# Shaping a minibinder for an ArsR-type protein

A tryptophan, with its broad aromatic ring, ends the chain of the target, an HTH arsR-type domain-containing protein. It lies at one edge of a site made of short helices, loops and a little strand, where a 63-residue minibinder is modelled. Nothing here was measured in a laboratory: all structures and binding effects are computational predictions.

Target sequence: MIENIIDSKVKMKIAKVFVRDGGDMHVSEVARVAKISKSRASECLREMADKGLLESRVVGRNTVYSLSSTSLSRNVMAALKQDENLLDEISKAFVNEIKKLKSKPVSVALFGSASEELKIGSDVDFFVVGGWKEKFYEVAAGLTQKLGVRISVLVMGKDELIRKTREGEEFVINILANHNLLYGKKLEELIW

Starting binder: QEPDLDEFLRIAERLARAVENEAQFEEIVEAIVSRFAKKAGLSSADVEYLARRLEKLFEAKFR

A model of the two together, with the target as the first chain:
Amino acid sequence: MIENIIDSKVKMKIAKVFVRDGGDMHVSEVARVAKISKSRASECLREMADKGLLESRVVGRNTVYSLSSTSLSRNVMAALKQDENLLDEISKAFVNEIKKLKSKPVSVALFGSASEELKIGSDVDFFVVGGWKEKFYEVAAGLTQKLGVRISVLVMGKDELIRKTREGEEFVINILANHNLLYGKKLEELIW
Amino acid sequence: QEPDLDEFLRIAERLARAVENEAQFEEIVEAIVSRFAKKAGLSSADVEYLARRLEKLFEAKFR
């Protein structure tokens, strides 16, 4: 059902925009927020409206799109919001378990594809600065078993983080540039 | 060892180029400029130079 309506990565990006913002949006706004071309956004919005997920109205010279008020739209948006809530639940559970440990990390951040959206089969990737990595792995394994989602942890010391940042290691640079901080100090403050 | 101005700019530029989200870019820029000014004790002219370099990267990337 959902995959018949949201049958591309681009349409998923657009759907997430409406889950988060909820209001009326014209093509240019959708394109900007979803970081896609206006022609691609226009095509996708039209198709999503044709399938009943969105509705369109003409306001002046612009076409404006919003979530339709149908059961279909409500069910699809509820499912997408459930994925957002599940990621939040997993993140909170991880942080809560880590806070029980004797040796706490300096920082915990969510990175990778799950920091943008949670997908079936995707790992939930946590980046942890400092602390006792074997305990963090145990926490991740326990939560993976309990929640049925693959949880991966990358642990790095502060000195290693600084060194790899100075070396320009692409993997580390990408984490620093694209993450959601969950606990502790901002990663941008640790790299100097 | 603290990075010199050139190393600092290279790190800042790598981060700025890797950022996918405009709001995240603003957070990184703020953190870098604040850190640079605080840590190195540099002149206001040096801080302004860094800020201008990062603004140019922003415009190139998001304009």
């Amino acid at each position: 059902m959902i995959e018949n309506i949201i049958d591309s990565k681009v349409k998923m990006k657009i759907a997430k925009v409406f889950v988060r913002d909820g209001g009326d949006m014209h093509v240019s706004e959708v394109a900007r927020v979803a970081k896609i071309s206006k022609s691609r956004a226009s095509e996708c919005l039209r198709e999503m409206a044709d399938k009943g997920l969105l509705e369109s109205r003409v306001v002046g010279r612009n076409t404006v799109y919003s979530l339709s008020s149908t059961s279909l739209s409500r069910n699809v948006m509820a499912a997408l919001k459930q994925d957002e809530n599940l990621l939040d639940e997993i993140s909170k559970a991880f942080v809560n378990e880590i806070k029980k440990l004797k040796s706490k990390p300096v920082s915990v951040a969510l990175f990778g594809s799950a920091s943008e959206e949670l997908k079936i089969g995707s790992d939930v990737d946590f980046f942890v600065v400092g602390g006792w990595k074997e305990k963090f792995y145990e926490v991740a394994a326990g939560l993976t078993q309990k929640l049925g989602v693959r949880i991966s942890v990358l642990v790095m010391g502060k000195d290693e983080l600084i060194r790899k940042t100075r070396e320009g290691e692409e993997f580390v640079i990408n984490i620093l540039a694209n993450h959601n901080l969950l606990y502790g100090k901002k990663l941008e403050e640790l790299i100097w | 060892q603290e990075p010199d101005l050139d190393e600092f700019l290279r790190i800042a530029e790598r981060l700025a180029r890797a950022v996918e989200n405009e709001a995240q870019f603003e957070e990184i820029v703020e953190a870098i400029v604040s850190r640079f000014a605080k840590k190195a004790g540099l002149s206001s002219a040096d801080v302004e130079y860094l800020a201008r370099r990062l603004e140019k990267l922003f415009e190139a990337k998001f304009r």

Each step mutates the current lead, the best binder so far, and is compared with it. Residues numbered above 63 belong to the target, and lower numbers to the binder unless stated otherwise.

## Step 1

Is the binder improved by phenylalanine 8 to tryptophan and arginine 14 to methionine?

Prediction: It appears not; little changes. Both positions lie in helix 1 and keep their partners, with the larger ring still against Trp192 and methionine against Gly168 and Ile173. Arg10 gains a hydrogen bond to the Arg166 backbone. Position 14 may need a long side chain more than a charge. The starting design remains the lead.

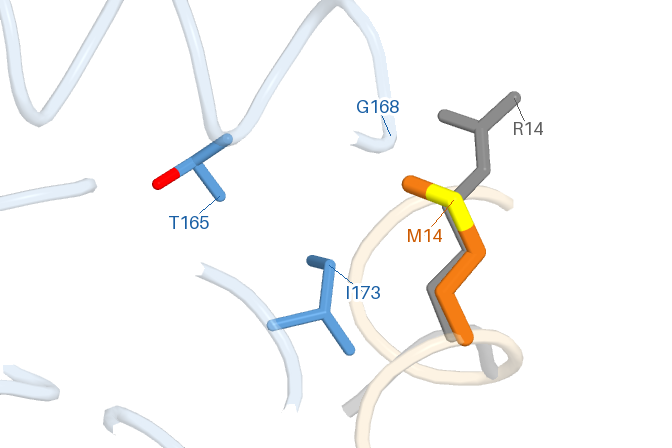
Arginine 14 to methionine near Thr165, Gly168 and Ile173, with the old binder laid onto the new pose; old side chains are gray, new ones orange and target residues blue. Throughout, dashed lines are the polar contacts of just the one model drawn; a bond that most other predictions lack is treated as absent in the text.

## Step 2

Would glutamate 2 to tyrosine tighten or loosen the grip on the target?

Prediction: Loosen it. Glu2, in the opening loop, only grazes Arg166, and tyrosine finds no lasting partner, although Arg14 gains a hydrogen bond to the Gly168 backbone. Losing a negative charge near the target's arginine may be the cost. The mutation is dropped.

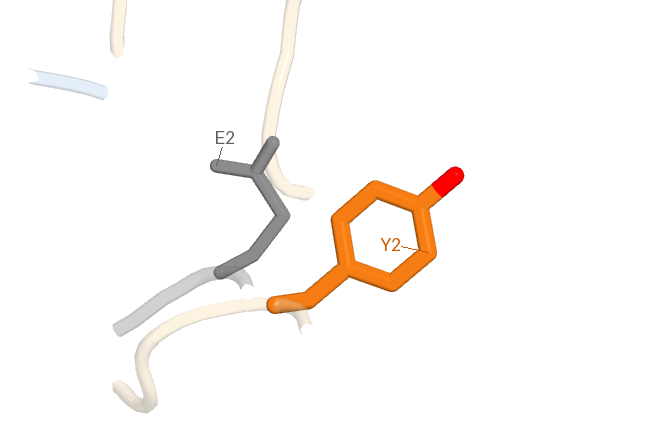
Glutamate 2 to tyrosine, with the old binder laid onto the new pose and no target residue close enough to draw.

## Step 3

If the current lead acquires glutamine 1 to glutamate, glutamate 7 to alanine and isoleucine 11 to glutamate, which way does binding move?

Prediction: Sharply downward, and no reliable pose emerges. In the lead, all three residues meet Arg166: Gln1 through a backbone hydrogen bond, Glu7 through a salt bridge and Ile11 through packing that extends to Trp192. Removing the bridge or putting a charge in that nonpolar contact could each be responsible. None is kept.

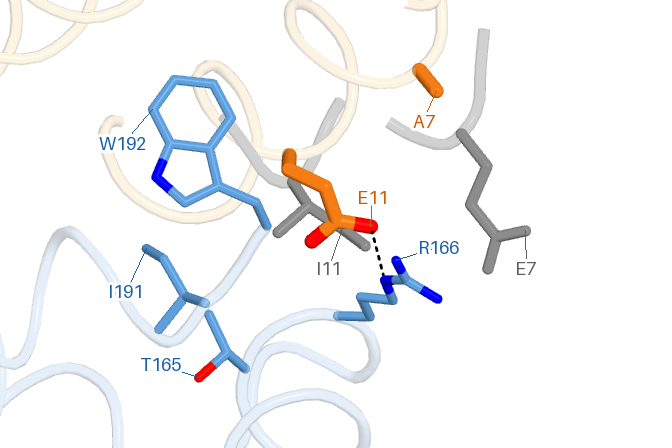
Isoleucine 11 to glutamate and glutamate 7 to alanine, with Thr165, Arg166, Ile191 and Trp192.

## Step 4

Does the binder hold the target better with valine 19 to alanine?

Prediction: No, about the same. Val19, in the loop between helices 1 and 2, rests on Ala177. Alanine only brushes Ala177 and Asn178, while Gln24 gains contact with Asn178. Valine's extra bulk seems dispensable, but the lead is unchanged.

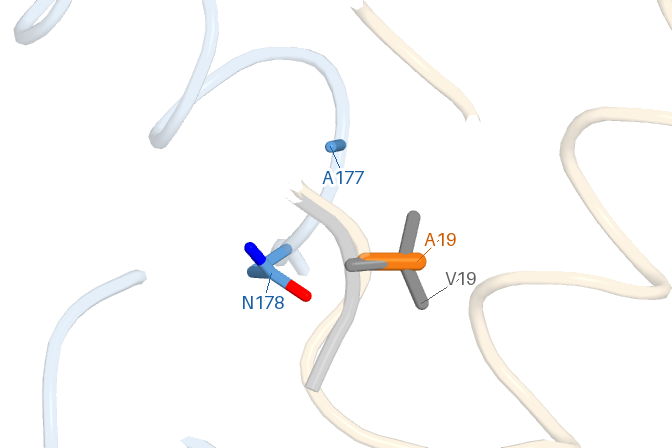
Valine 19 to alanine beside Ala177 and Asn178, with the old binder laid onto the new pose.

## Step 5

Is a variant with alanine 18 to glycine and arginine 35 to lysine worse at binding than the current lead?

Prediction: Yes, far worse, with no dependable placement on the target. In the lead, Ala18 ends helix 1 with a backbone hydrogen bond to Asn178, and Arg35 in helix 2 lies against Trp192. Glycine might loosen the helix end that presents this bond, but neither mutation is tested alone. Both are discarded.

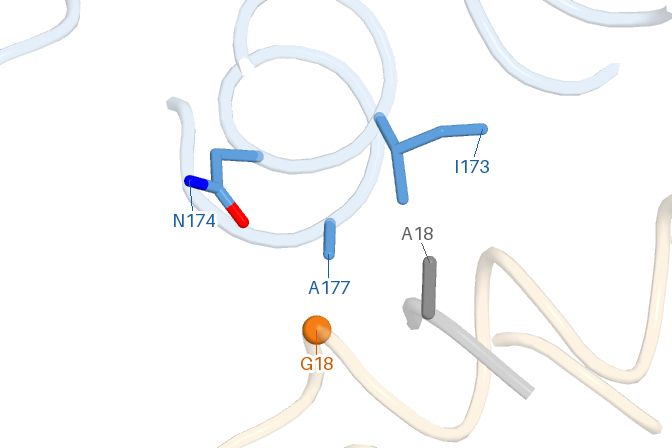
Alanine 18 to glycine, with Ile173, Asn174 and Ala177.

## Step 6

Would alanine 31 to asparagine, isoleucine 32 to methionine and lysine 39 to histidine be a step backward?

Prediction: No, a step forward. All three lie in helix 2. Ala31 simply touches Glu188, whereas asparagine hydrogen-bonds to it and also reaches Lys186. Methionine keeps isoleucine's contact with Trp192 and adds Glu188. Histidine settles against Trp192, where lysine had no stable partner.

Elsewhere, Ile11 gains Thr165, Leu15 gains Ala177 and Arg35 gains Glu189, while Gln1 loses its bond to Arg166. Fuller coverage of the target's tail plausibly helps, though no single mutation can be credited. This becomes the current lead.

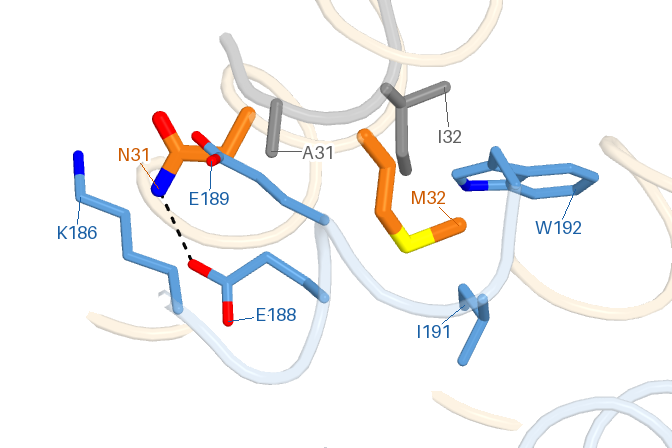
Alanine 31 to asparagine and isoleucine 32 to methionine, with Lys186, Glu188, Glu189, Ile191 and Trp192.

## Step 7

Is the binder improved by glutamate 7 to proline, arginine 14 to tyrosine and phenylalanine 36 to methionine?

Prediction: It appears not; binding worsens greatly, and the pose becomes uncertain. In the lead, Glu7 meets Arg166, Arg14 covers Gly168 and Ile173, and Phe36 in helix 2 leans on Trp192. Proline can disrupt a helix, tyrosine is less pliable than arginine, and methionine lacks a ring, so there are several suspects. All are dropped.

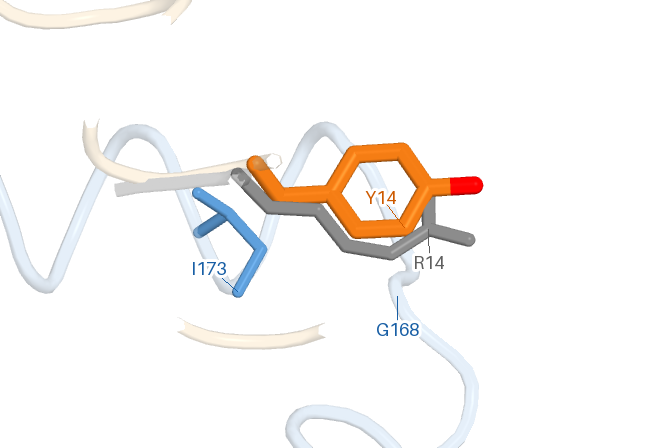
Arginine 14 to tyrosine, with Gly168 and Ile173.

## Step 8

Would arginine 35 to glycine tighten or loosen the grip?

Prediction: Tighten it. Arg35 lies against Glu189 and Trp192 and hydrogen-bonds to the Glu189 backbone, while glycine hardly reaches either. Pro3 gains contact with Arg166, and Val19 slips off Ala177. These contacts do not explain the gain; perhaps the long side chain crowded the target's tail. Gly35 joins the lead.

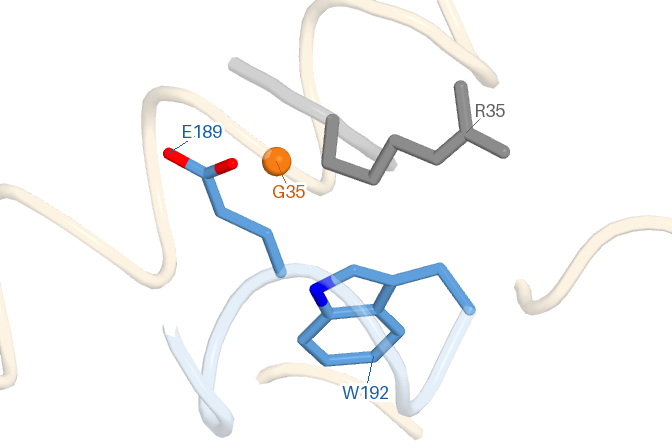
Arginine 35 to glycine, with Glu189 and Trp192.

## Step 9

Suppose the current lead acquires proline 3 to leucine and leucine 15 to tryptophan: which way does binding move?

Prediction: Steeply downward, most likely. Leu3 keeps proline's contacts with Arg166 and Trp192. In helix 1, Leu15 fits against Ile173, Leu176 and Ala177. Tryptophan gives up Ile173, reaches Glu188 and Ile191, and hydrogen-bonds to the Leu176 backbone.

Val19 regains Ala177, but Glu7 loses its salt bridge to Arg166 and Ile11 loses Thr165. The big ring may be prying helix 1 away, although Leu3 could contribute. Neither is kept.

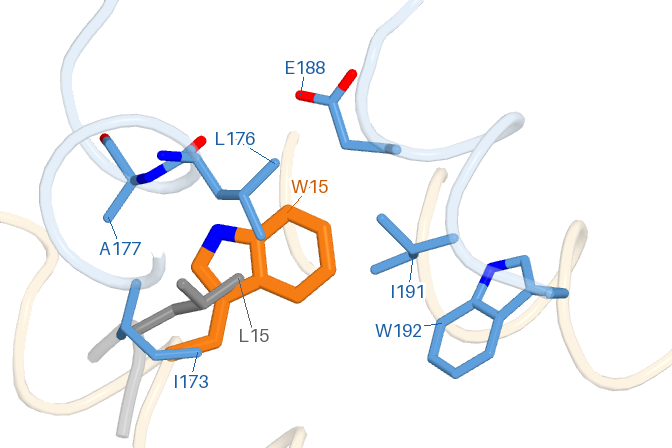
Leucine 15 to tryptophan, with Ile173, Leu176, Ala177, Glu188, Ile191 and Trp192.

## Step 10

Does the binder hold the target better with phenylalanine 36 to glutamine?

Prediction: No, much worse. Glutamine still touches Trp192, but His39 no longer does. A polar amide is probably a poor substitute for a nonpolar ring against tryptophan, and phenylalanine may also help position His39. Phe36 stays.

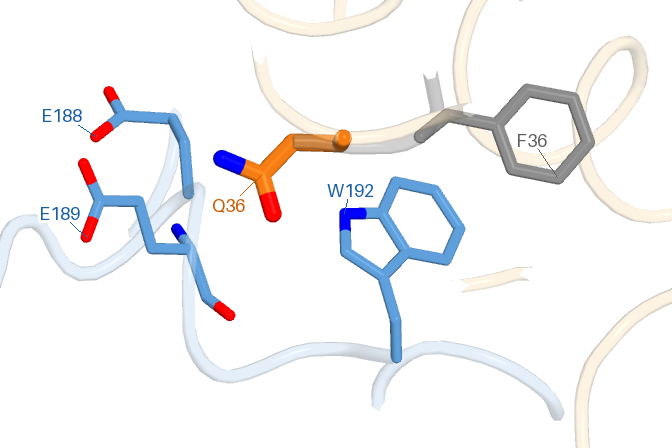
Phenylalanine 36 to glutamine, with Glu188, Glu189 and Trp192.

## Step 11

Is a variant with glutamate 7 to proline and phenylalanine 36 to tyrosine worse at binding than the current lead?

Prediction: Yes, it is worse. Tyrosine preserves the ring contact with Trp192. Proline, however, forfeits Glu7's packing and salt bridge with Arg166, and Pro3 loses both Arg166 and Trp192. That points toward the start of helix 1, without clearing tyrosine's added hydroxyl. The lead stands.

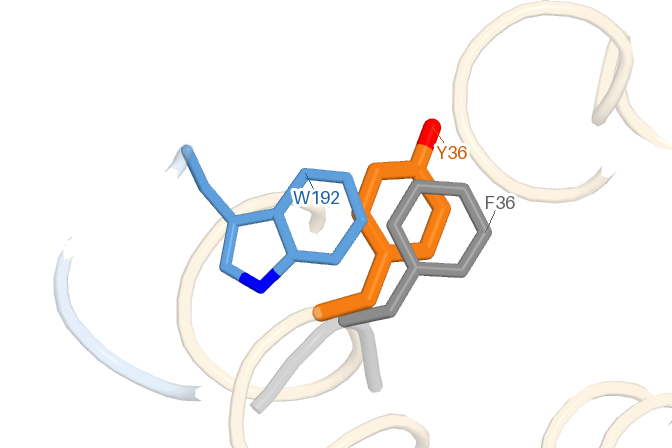
Phenylalanine 36 to tyrosine, with Trp192.

## Step 12

Would isoleucine 11 to alanine and valine 19 to isoleucine be a step backward?

Prediction: Yes, binding worsens greatly. Ile11 spans Thr165, Arg166 and Trp192, while alanine just skims the first two. Ile19 makes firmer contact with Ala177 than valine does, but Pro3 loses Trp192, and both Arg14 and Leu15 lose Ile173. A gap at position 11 is the likelier cause, though it is not isolated. Both mutations are dropped.

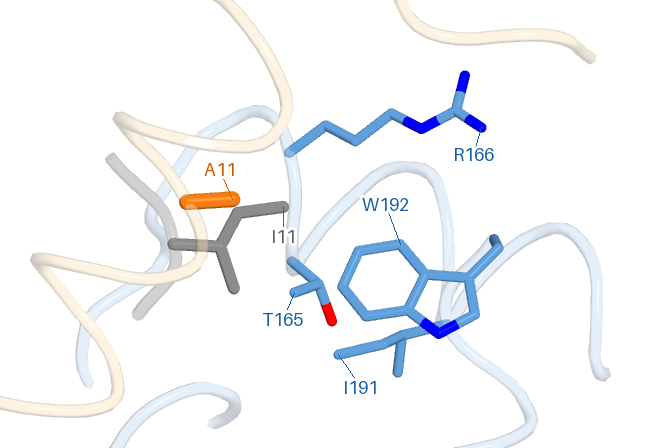
Isoleucine 11 to alanine, with Thr165, Arg166, Ile191 and Trp192.

## Step 13

Is the binder improved by arginine 14 to lysine, valine 19 to methionine and glutamate 20 to lysine?

Prediction: It appears not; binding stays about level. Lys14 still covers Gly168 and Ile173, and Met19, like valine, stays at the fringe of Ala177 and Asn178. Loop residue 20 loses a backbone hydrogen bond to the target's Lys35 but keeps its packing and backbone bond with Asn178, which may explain why reversing its charge is tolerated. Gln24 gains a hydrogen bond to Asn180. The lead is unchanged.

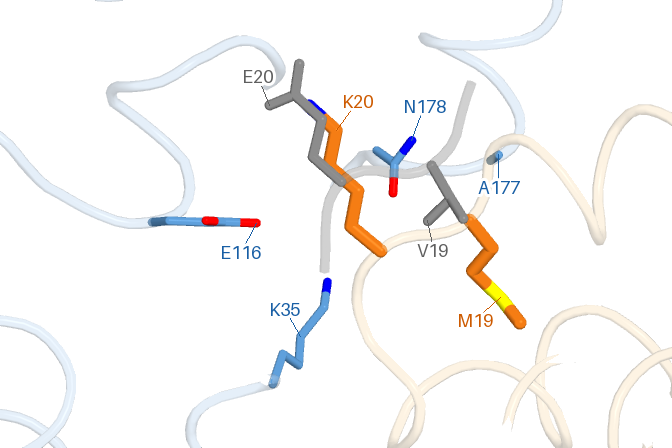
Glutamate 20 to lysine and valine 19 to methionine, with the target's Lys35, Glu116, Ala177 and Asn178.

## Step 14

Would isoleucine 11 to glycine, arginine 14 to alanine and glutamate 26 to glutamine tighten or loosen the grip?

Prediction: Loosen it greatly. Gly11 loses Trp192 and makes only glancing contacts, Ala14 keeps Ile173 but loses Gly168, and position 26 has no consistent target contact in either form. The binder shifts: Ala18 and Glu20 lose their backbone bonds to Asn178, and Glu20 instead meets the target's Ile36 and forms a salt bridge with its Arg40. Stripping two side chains from helix 1 probably unseats it. None is kept.

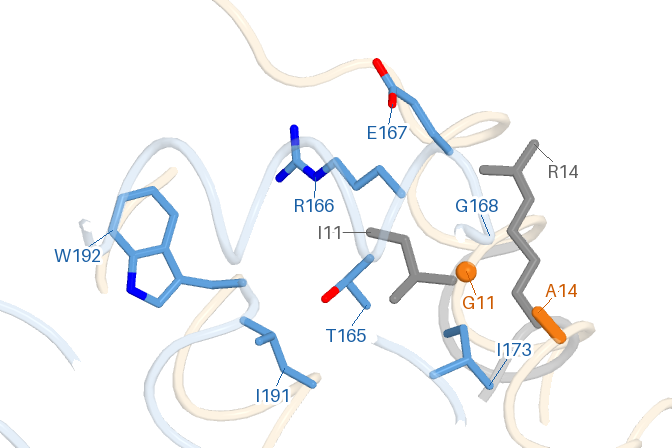
Arginine 14 to alanine and isoleucine 11 to glycine, with Thr165, Arg166, Gly168, Ile173 and Trp192 among the residues drawn.

## Step 15

If the current lead acquires valine 19 to alanine and lysine 38 to arginine, which way does binding move?

Prediction: Upward, most likely. Alanine, like valine, only brushes Ala177 and Asn178. Arg38 in helix 2 keeps lysine's salt bridge to Glu189, and Gln24 gains a hydrogen bond to Asn180, as it also did in step 13.

Arginine's broad charged group may suit Glu189 better. Ala19 alone made little difference in step 4, but that was on an earlier lead, so credit remains uncertain. Both mutations are carried forward.

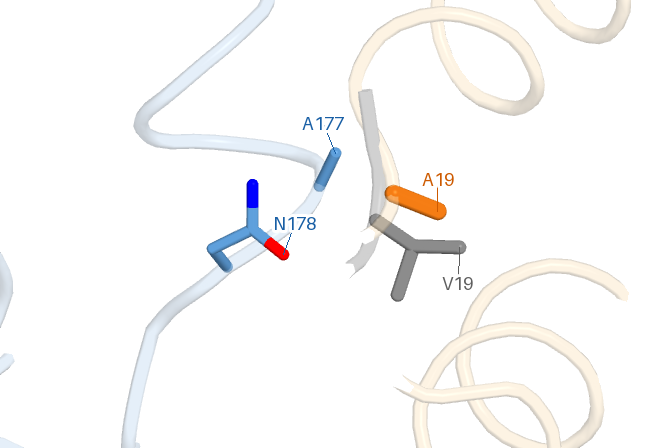
Valine 19 to alanine, with Ala177 and Asn178.

## Step 16

Does the binder hold the target better with glutamine 24 to serine?

Prediction: No, far worse. From helix 2, Gln24 hydrogen-bonds to the His179 backbone and to Asn180. Serine makes neither bond and merely grazes Ala177 and Asn178. It is polar too, but apparently too short. Gln24 stays.

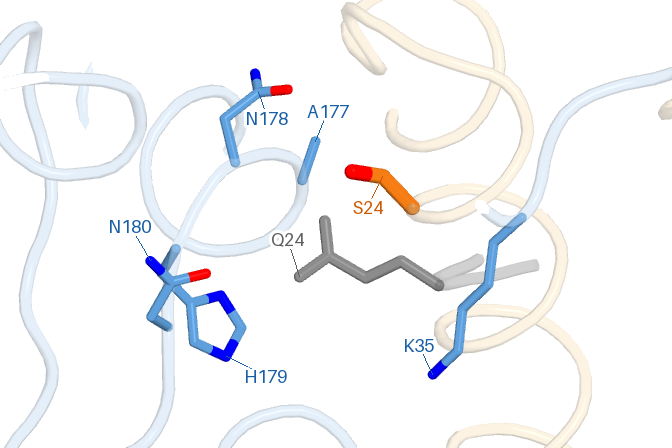
Glutamine 24 to serine, with the target's Lys35, Ala177, Asn178, His179 and Asn180.

## Step 17

Is a variant with glutamine 1 to serine, asparagine 21 to serine and isoleucine 28 to alanine worse at binding than the current lead?

Prediction: No, it is roughly equivalent. Position 1 has a backbone bond to Arg166 either way, and loop position 21 stays at the edge of Asn178. In helix 2, Ala28 keeps Glu188 but gives up isoleucine's contacts with Ala177 and His179. Hydrogen bonds from Gln24 to Asn180 and from Asn31 to Lys186 also vanish. The contacts do not reveal why this costs so little. The lead stands.

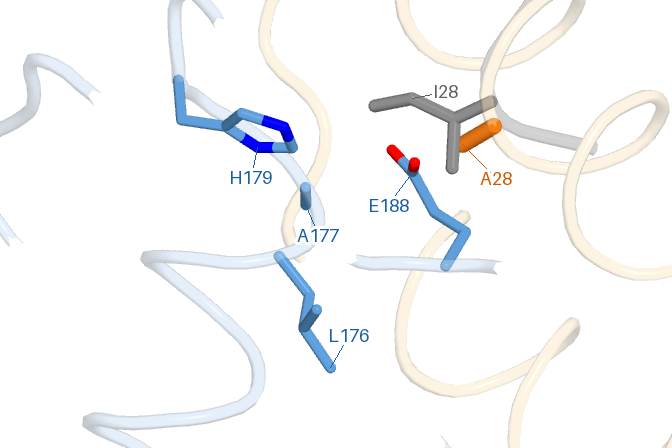
Isoleucine 28 to alanine, with Leu176, Ala177, His179 and Glu188.

## Step 18

Would glutamine 1 to lysine and glutamine 24 to phenylalanine be a step backward?

Prediction: Yes, binding worsens. Lys1 retains the backbone bond to Arg166. Phe24 lies against Ala177, Asn178 and His179 but cannot make glutamine's two hydrogen bonds, and Asn31 loses its bond to Lys186. Together with step 16, this suggests that position 24 needs both reach and polarity, though Lys1 may share the blame. Neither is kept.

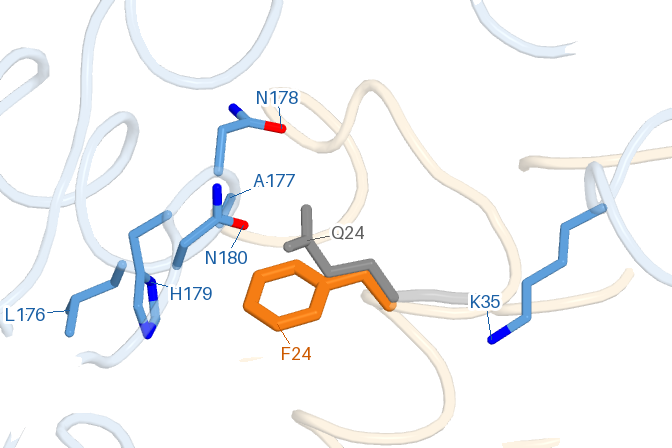
Glutamine 24 to phenylalanine, with the target's Lys35 and Leu176 through Asn180.

## The resulting design

The best binder is the one from step 15, predicted to bind far better than the start, with a confidently modelled interface. It carries Ala19, Asn31, Met32, Gly35, Arg38 and His39.

Final binder: QEPDLDEFLRIAERLARAAENEAQFEEIVENMVSGFARHAGLSSADVEYLARRLEKLFEAKFR

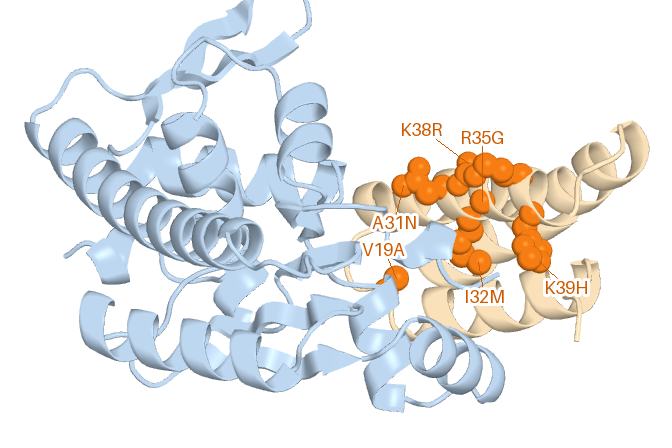
The whole final complex, with the target pale blue, the binder pale orange and side chains that differ from the start as orange spheres.

## What this target wants

The predictions favor surrounding Trp192 with nonpolar and aromatic side chains: Pro3, Phe8, Ile11, Met32, Phe36 and His39. Along helix 1, they favor medium-sized hydrophobic residues at 11 and 15, and a long, flexible one at 14 over Gly168 and Ile173.

The favored polar contacts are Gln24 with His179 and Asn180, Asn31 with Lys186 and Glu188, Arg38 with Glu189, and backbone bonds from positions 18 and 20 to Asn178. Acidic residues near Arg166 seem useful, position 35 does better as glycine than arginine, and position 19 tolerates several sizes.

The clearest things to avoid, each predicted to weaken binding greatly on its own, are serine at 24 and glutamine at 36. Proline at 7, a small or charged residue at 11, tryptophan at 15 and glycine at 18 also look unfavorable, although each appears only alongside other mutations.